The starting design is a 120-residue nanobody modelled against a pyridine nucleotide-disulphide oxidoreductase dimerisation domain-containing protein from Pseudomonadota.

Target sequence: MDYANVPTAVFSTPPVGAVGLTEAEAAQRGEIDVYVSSFKPLKHTLTGRAERTMMKLVVDRASQRVLGLHMVGADAPEIVQGFAVALKCGATKRDFDATVGIHPTAAEEFVTLREKRN

Starting nanobody: EVQLVESGGGLVQPGGSLRLSCTTSTSLFDILYMGWYRQAPGKQRELVASILGGVLPDYADSMKGRFTISRDNARNTVFLEMNNLTTEDTAVYYCNAIGYNSGGRLRSYWGQGTQVTVSS

Predicted starting complex, target first:
């Protein structure tokens, strides 16, 4: 089994999901772009809960391949499971950007991320 | 396995301040979530503050304005600055991290805790 692309989750509070490489692993292989977003999900703002959701993409700068996809927050395991196929298929940031998001979903943030952290 | 070491607890008078530290054995870039929790005897462990990656911290309502969470990536350390402490803040404070271990497995890790006691 290729452990670099095995989706995984921690069913904690908050839940966490991930697939692919960490930033540290990816940076050892070459130049990377990291896209991060943090927001309060709509259902939490309606209930007054303070928990935030974080989504991160780790992208190889040269090829634009998405090397890692990470999420903290509600529904992270289910959302990451869906995106794992995209990473298995070698999806690029351009493929993500070309995907129309389903509004309003938390998952759409992965295909609407545009702000680089680095 | 990822190791978390809390420090900075102790005895302080009401109105005083403490700075707690949580040092990780791995890069903070491998950590997706850091949170400070506390547990008083006979009570449930409760979230005090958290930080996700390089994004804005989040706080329990009762800690807003008094507590500040921050991180130092170079020292692999997350801090909790606690000001205007009251006896209600007496508890064991734990750090929690969710991140990758050396085997590439995503896991939740807890420190052993540091005691904060606020009394006159």
């Amino acid at each position: 089994m290729d452990y670099a692309n095995v989706p995984t989750a921690v069913f904690s509070t908050p839940p966490v999901g991930a697939v692919g490489l960490t930033e540290a692993e990816a940076a050892q292989r070459g130049e990377i772009d990291v896209y991060v977003s943090s927001f309060k999900p709509l259902k939490h703002t309606l209930t007054g809960r303070a928990e935030r959701t974080m989504m991160k993409l780790v992208v190889d700068r040269a090829s634009q391949r998405v090397l890692g996809l990470h999420m903290v927050g509600a529904d992270a395991p289910e959302i990451v499971q869906g995106f794992a196929v995209a990473l298995k298929c070698g999806a690029t940031k351009r493929d993500f950007d070309a995907t129309v998001g389903i509004h309003p979903t938390a998952a759409e943030e992965f295909v609407t991320l545009r702000e680089k952290r680095n | 396995e990822v190791q978390l070491v809390e420090s900075g607890g102790g005895l302080v008078q009401p109105g005083g301040s403490l700075r707690l530290s949580c040092t990780t054995s791995t890069s903070l870039f491998d950590i997706l979530y850091m949170g400070w929790y506390r547990q008083a005897p006979g009570k449930q462990r409760e979230l005090v503050a958290s930080i996700l990656g390089g994004v804005l911290p989040d706080y329990a309502d009762s800690m807003k304005g008094r507590f500040t969470i921050s991180r130092d990536n170079a020292r692999n350390t997350v801090f909790l600055e606690m000001n205007n402490l009251t006896t209600e803040d007496t508890a064991v404070y734990y750090c929690n991290a969710i991140g990758y271990n050396s085997g590439g497995r995503l896991r939740s890790y807890w420190g052993q805790g540091t005691q904060v006691t606020v009394s006159s």

Numbering runs sequentially along each chain, without an antibody scheme. The binder's L32 in CDR1 and I98, Y100 and L106 in CDR3 cover a face of target strands bearing T8, V10, V16 and H70. Binder Y33 lies against target P14 and V72, L52 and D58 in CDR2 meet the target's loop residue R52, and framework Y37 hydrogen-bonds to the backbone of target T13. All structures and binding changes here come from computer prediction, with nothing measured in the lab.

What does R105W, in CDR3, do to the starting design?

Result: Predicted affinity is about the same. Neither arginine nor tryptophan keeps hold of the target here, which probably explains the indifference. The change is dropped.

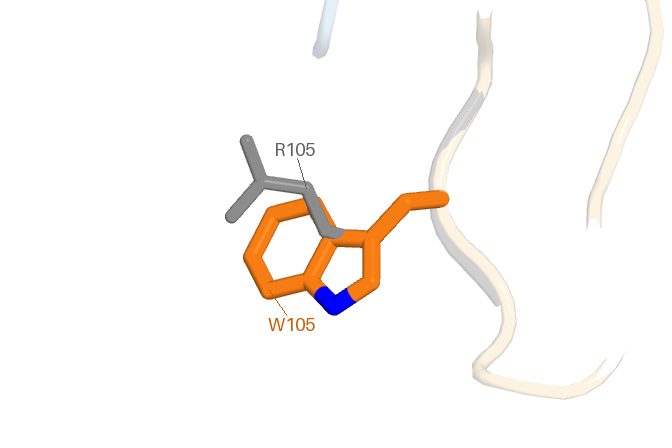
R105W, with the old side chain gray and the new one orange; target residues, blue in close-ups, are too distant to appear. Dashes in these pictures mark polar contacts in a single prediction; the text follows the consensus of the predictions, so the two can differ.

How does Y33R, in CDR1, fare?

Result: Computed binding goes down. The tyrosine rests on target P14 and V72, nonpolar partners likely to suit a ring better than a charged group. The mutant cannot be placed reliably, and the starting design stays.

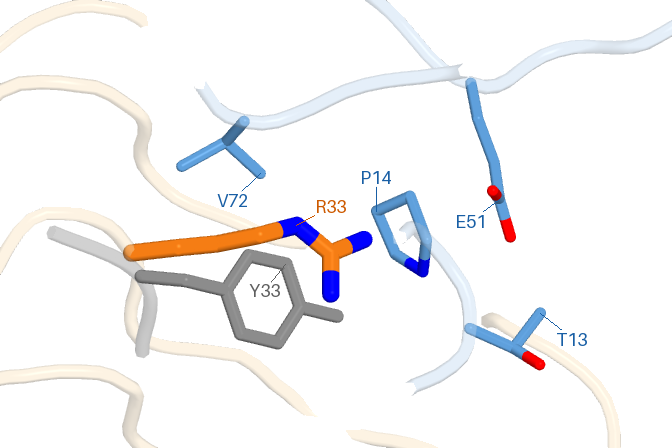
Y33R with target T13, P14, E51 and V72.

What happens with Y100L, in CDR3?

Result: This mutant is predicted to bind more tightly and becomes the best design so far. Tyrosine touches target T22 and H70, whereas leucine touches A18 and T22. Binder L106 leaves target V10, reaches A18 and gains a backbone hydrogen bond to T8. The smaller side chain may let CDR3 settle closer to the strands.

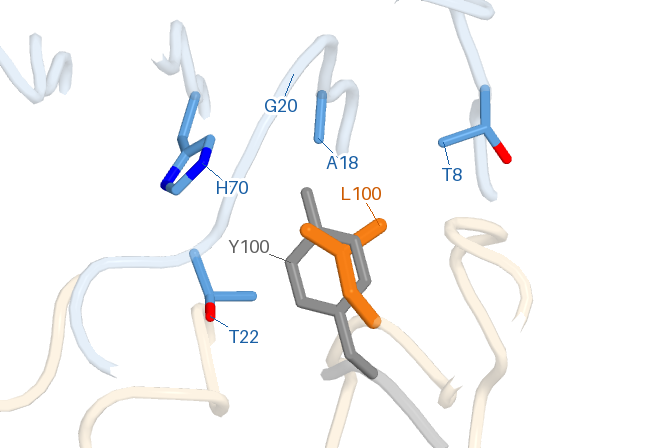
Y100L with target T8, A18, T22 and H70.

With leucine at 100 carried forward, what does L32Y+L100F do?

Result: Predicted affinity is far lower, and both leucines stay. They cover target V16, H70, A18 and T22, while the mutant has no dependable placement. Two rings may crowd this surface, though neither change is tested alone.

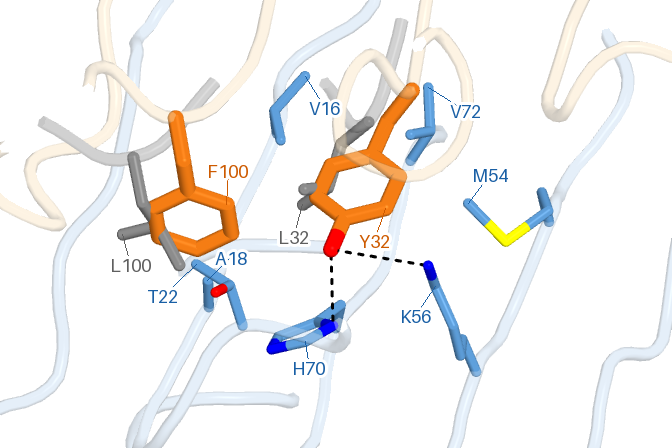
L32Y+L100F with target V16, A18, T22 and H70.

What about D58Y, in CDR2?

Result: It comes out far behind in the prediction and is set aside. Aspartate lies against target R52, but tyrosine only grazes A50. Elsewhere, binder D30 trades its hydrogen bond to target T22 for one to the E23 backbone and a salt bridge with K56, and binder L106 loses its backbone bond to T8. Such distant effects suggest that the whole nanobody shifts.

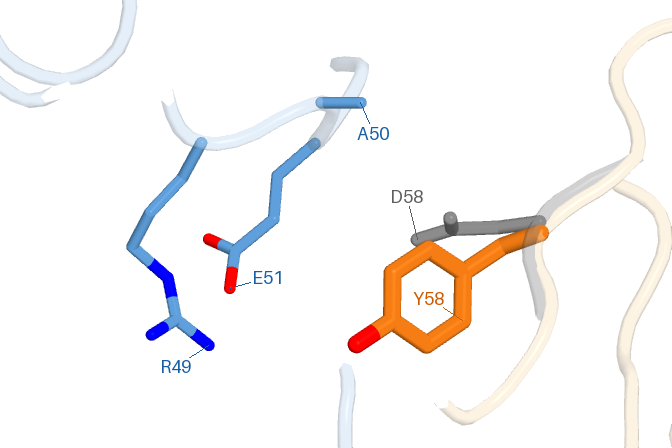
D58Y, with the old binder laid onto the new pose, beside target R49, A50 and E51.

How does the prediction respond to L32E, in CDR1?

Result: Computed binding holds about level, so leucine stays. Glutamate keeps the contacts with target V16 and H70 and adds a hydrogen bond to H70. That bond may offset the cost of putting a charge on a partly nonpolar surface.

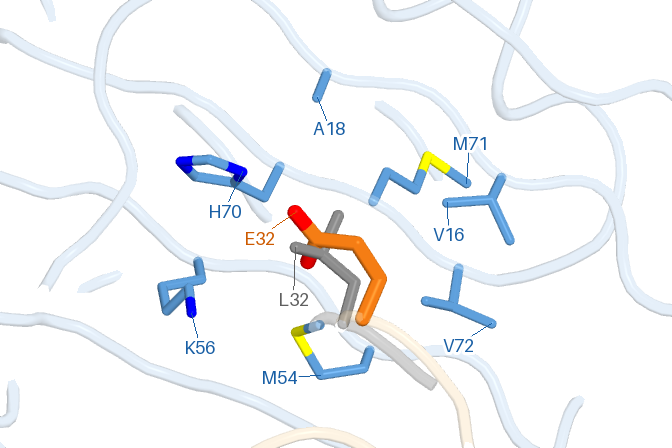
L32E with target V16, K56, H70 and V72.

What comes of L32I+L106F?

Result: The pair is expected to reduce affinity sharply and is discarded. Binder L32 meets target V16 and H70, and L106 fits along T8, A9 and V16 through A18. The mutant's position is uncertain. Altered branching at 32, extra bulk at 106 or both could spoil the fit.

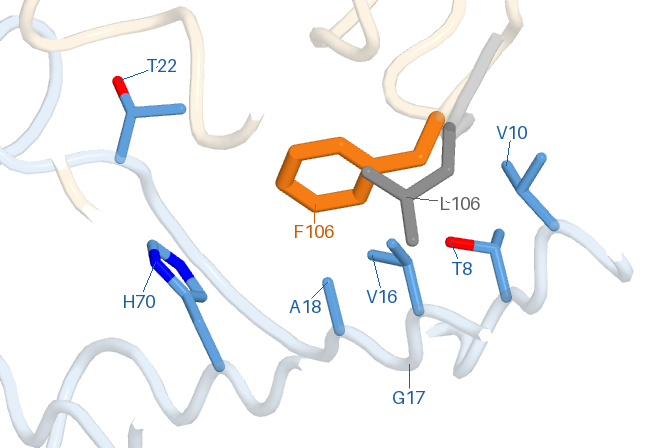
The L106F change with target T8, V10, V16 and A18.

What is the effect of F29S, in CDR1?

Result: Predicted affinity hardly moves, and F29 is retained. Serine gives up the ring's contact with target E23, while binder V55 reaches target V36 and binder D58 hydrogen-bonds to the R52 backbone. The gains and losses may cancel.

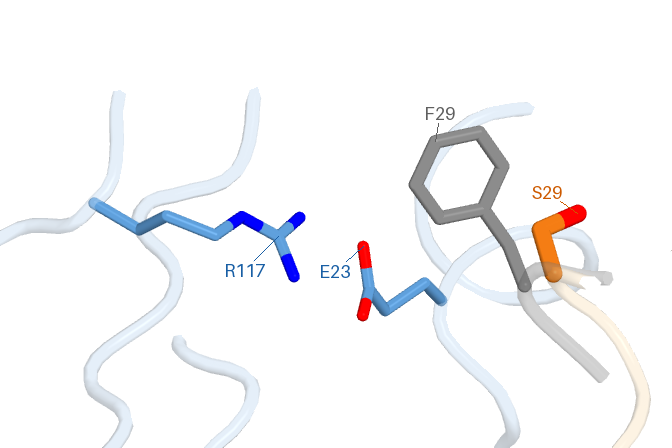
F29S with target E23 and R117.

Where does G53A, in CDR2, leave the design?

Result: It comes out roughly even in the prediction, so glycine stays. Glycine only brushes target M54, and alanine has no lasting partner. New binder contacts with target K56 and R117, alongside the loss of D58's contact with target R52, bring no clear net benefit.

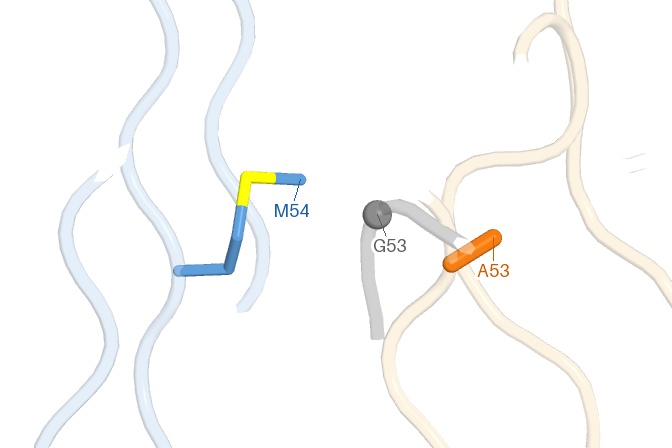
G53A with target M54.

And the same substitution in CDR3, G104A?

Result: The mutant is predicted to bind more weakly and is not kept. Both residues merely skim target V6 and T8, so the contacts do not explain the drop. The loop may need a backbone shape that glycine adopts more easily.

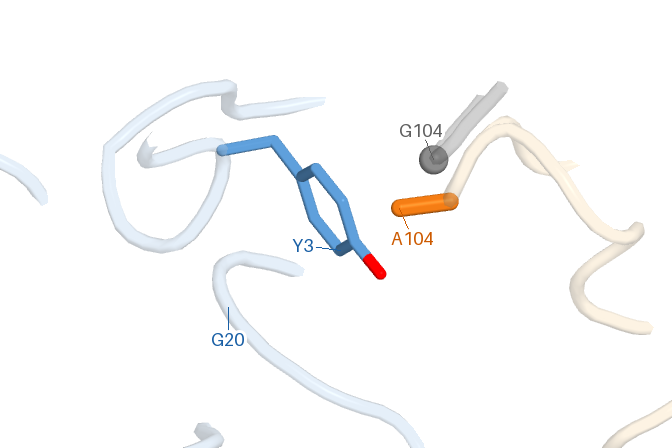
G104A with target Y3 and G20.

What does Y33R do now that Y100L is in place?

Result: Computed binding goes down steeply, and tyrosine stays. Arginine leaves the ring's partner, target P14, to touch V16 and hydrogen-bond to the T13 backbone, while binder D30 loses its bond to target T22. Both arginine mutants fall behind, suggesting that a long, charged side chain suits this spot poorly.

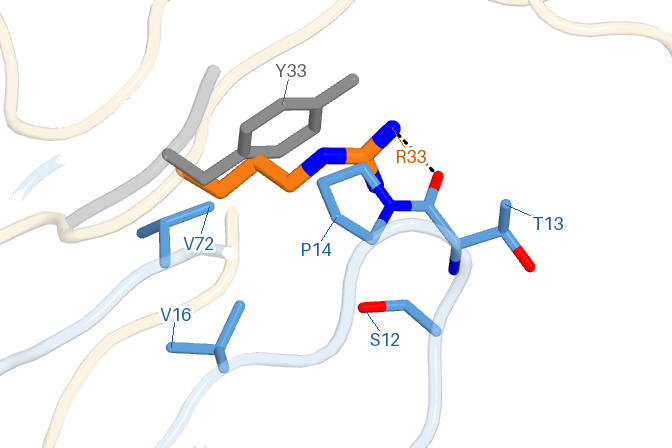
Y33R with target T13, P14, V16 and V72.

How does the CDR2 pair L52I+P57I compare?

Result: Predicted affinity is higher, making this the best design so far. Leucine at 52 touches target R52, M54 and V72, whereas isoleucine, branched nearer the backbone, sits on nonpolar P14 and V72. Position 57 has no stable contact before or after, although removing proline could relax the backbone. Binder F29 also moves from target E23 to R117 and gains a backbone hydrogen bond to K56. This mutant alone cannot divide the credit between the changes.

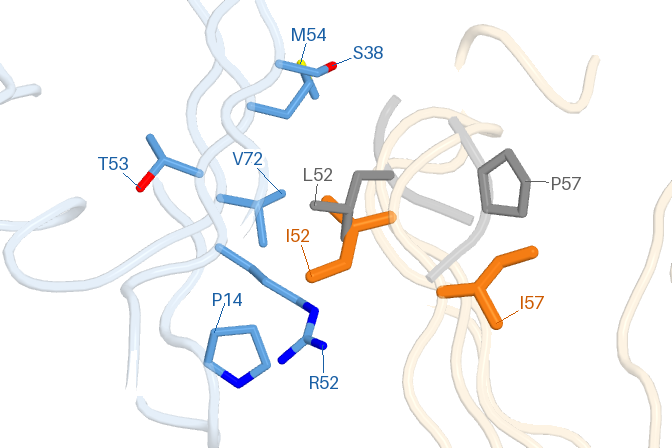
L52I+P57I with target P14, R52, M54 and V72.

On this new background, what does the reversal L100Y do?

Result: It is expected to reduce affinity greatly, so leucine remains. Tyrosine keeps leucine's contacts with target A18, T22 and H70 and even adds a hydrogen bond to H70. However, binder F29 loses target K56 and R117, and binder D30 no longer rests on T22. The larger ring seems to gain a local bond at the expense of CDR1's fit.

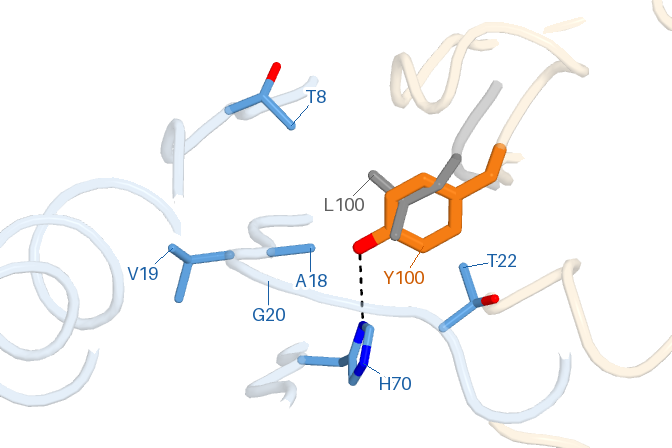
L100Y with target A18, T22 and H70.

What follows from G54E+D58Y, both in CDR2?

Result: Computed binding goes up, and the mutant becomes the best design so far. Aspartate at 58 has a salt bridge with target R52; tyrosine gives that up but spreads across G48, R49 and R52. E54 just brushes target R117, where glycine had no steady partner. Binder S50 and L56 gain hydrogen bonds to target R52, while Y33 leaves P14. D58Y alone fell far behind earlier, so its effect appears to depend on E54, the isoleucines at 52 and 57, or both.

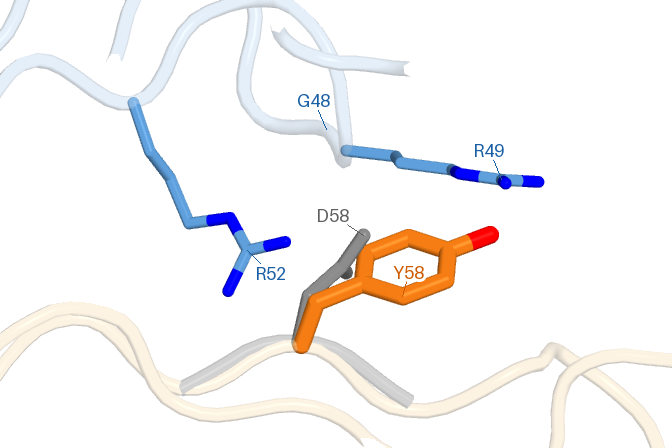
The D58Y change with target G48, R49 and R52.

With that pair carried forward, how does F29V fare?

Result: It comes out behind in the prediction, and phenylalanine stays. Valine preserves the backbone hydrogen bond to target K56 but touches E23 in place of R117, and binder S50 loses its backbone bond to target R52. A broad ring may be the better partner for the flat end of R117.

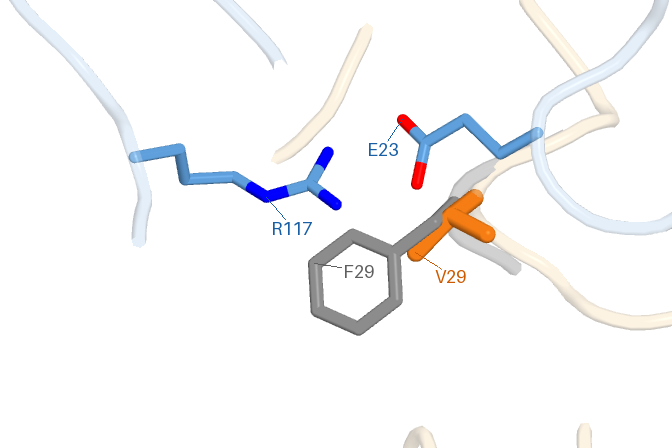
F29V with target E23 and R117.

What happens with Y58D+I98Y?

Result: Predicted affinity is lower, and neither change is kept. Aspartate at 58 loses the tyrosine's hold on target G48, R49 and R52, and binder L47 and S50 lose contacts in the same region. At 98, tyrosine keeps target V16 but exchanges V10 for contact and a hydrogen bond with S12. Binder E54 gains a salt bridge with target R117. The losses around R52 may outweigh these gains, but the two changes cannot be judged separately.

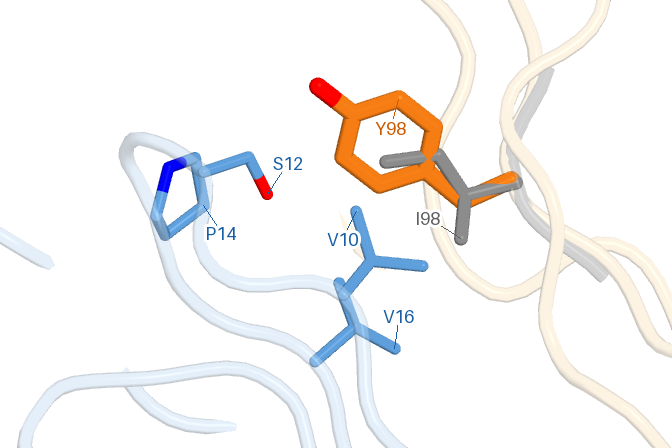
The I98Y change with target V10, S12, P14 and V16.

What does the single reversal I52L do?

Result: The mutant is predicted to bind much more weakly, so isoleucine stays. It reaches target P14, R52 and V72, while leucine keeps only V72. Binder S50 loses its hydrogen bonds to target R52, and binder L47 leaves R49. The two side chains have the same size and similar chemistry, which points to shape as the deciding feature.

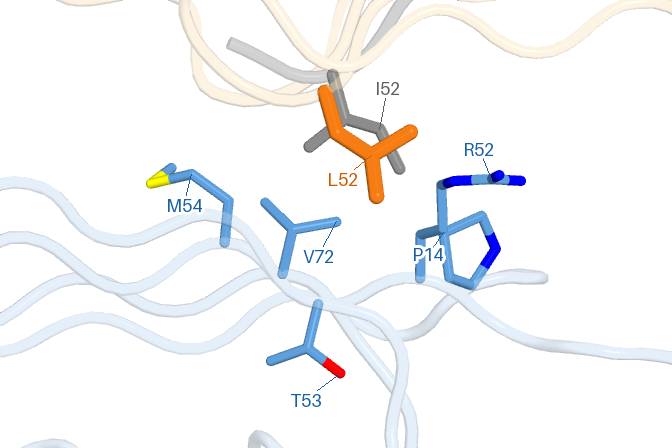
I52L with target P14, R52, M54 and V72.

How does D30K+L106Y turn out?

Result: Computed binding goes down a long way, and the pair is rejected. Binder D30 hydrogen-bonds to the backbone of target E23 and A24 at the start of a helix, a setting that generally favors a negative side chain. Lysine could lose that fit, and tyrosine could crowd the strands beneath binder L106. With no trustworthy model of the mutant complex, either remains possible.

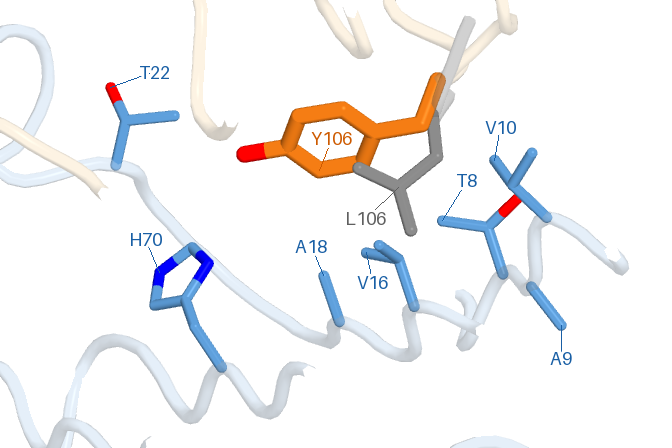
The L106Y change with target T8, A9, V16 and A18.

The best design overall carries L52I+G54E+P57I+D58Y+Y100L. Its predicted affinity is far higher than that of the start, and its interface is modelled with confidence.

Final nanobody: EVQLVESGGGLVQPGGSLRLSCTTSTSLFDILYMGWYRQAPGKQRELVASIIGEVLIYYADSMKGRFTISRDNARNTVFLEMNNLTTEDTAVYYCNAIGLNSGGRLRSYWGQGTQVTVSS

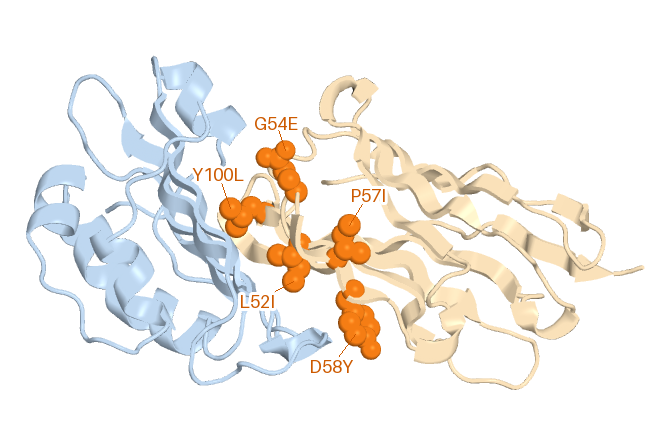
The final complex, with the target pale blue, the binder pale orange and the side chains that differ from the start as orange spheres.

What does this target want from a binder?

On the target's strands around V10, V16, A18 and H70, the predictions favor medium-sized aliphatic side chains: binder L32, I98, L100 and L106, the last also bonding through its backbone to target T8. Leucine beats tyrosine at 100 in both directions, while position 32 also tolerates glutamate. Every mutant that adds a ring at these positions falls behind, though only at 100 is that change isolated.

Around target R52, they favor isoleucine over leucine at binder position 52, reaching target P14 and V72, with hydrogen bonds from binder S50 and L56. Binder Y58 extends the interface over target G48 and R49, but is favored only in the company of I52, E54 and I57. In CDR1, the preferred design keeps D30 at the start of the target helix and the F29 ring against target R117, although serine at 29 is tolerated in an earlier design.

The predictions argue against arginine at binder position 33, alanine at 104 and valine at 29, and against accepting a new hydrogen bond or salt bridge when it comes with lost contacts elsewhere in the interface.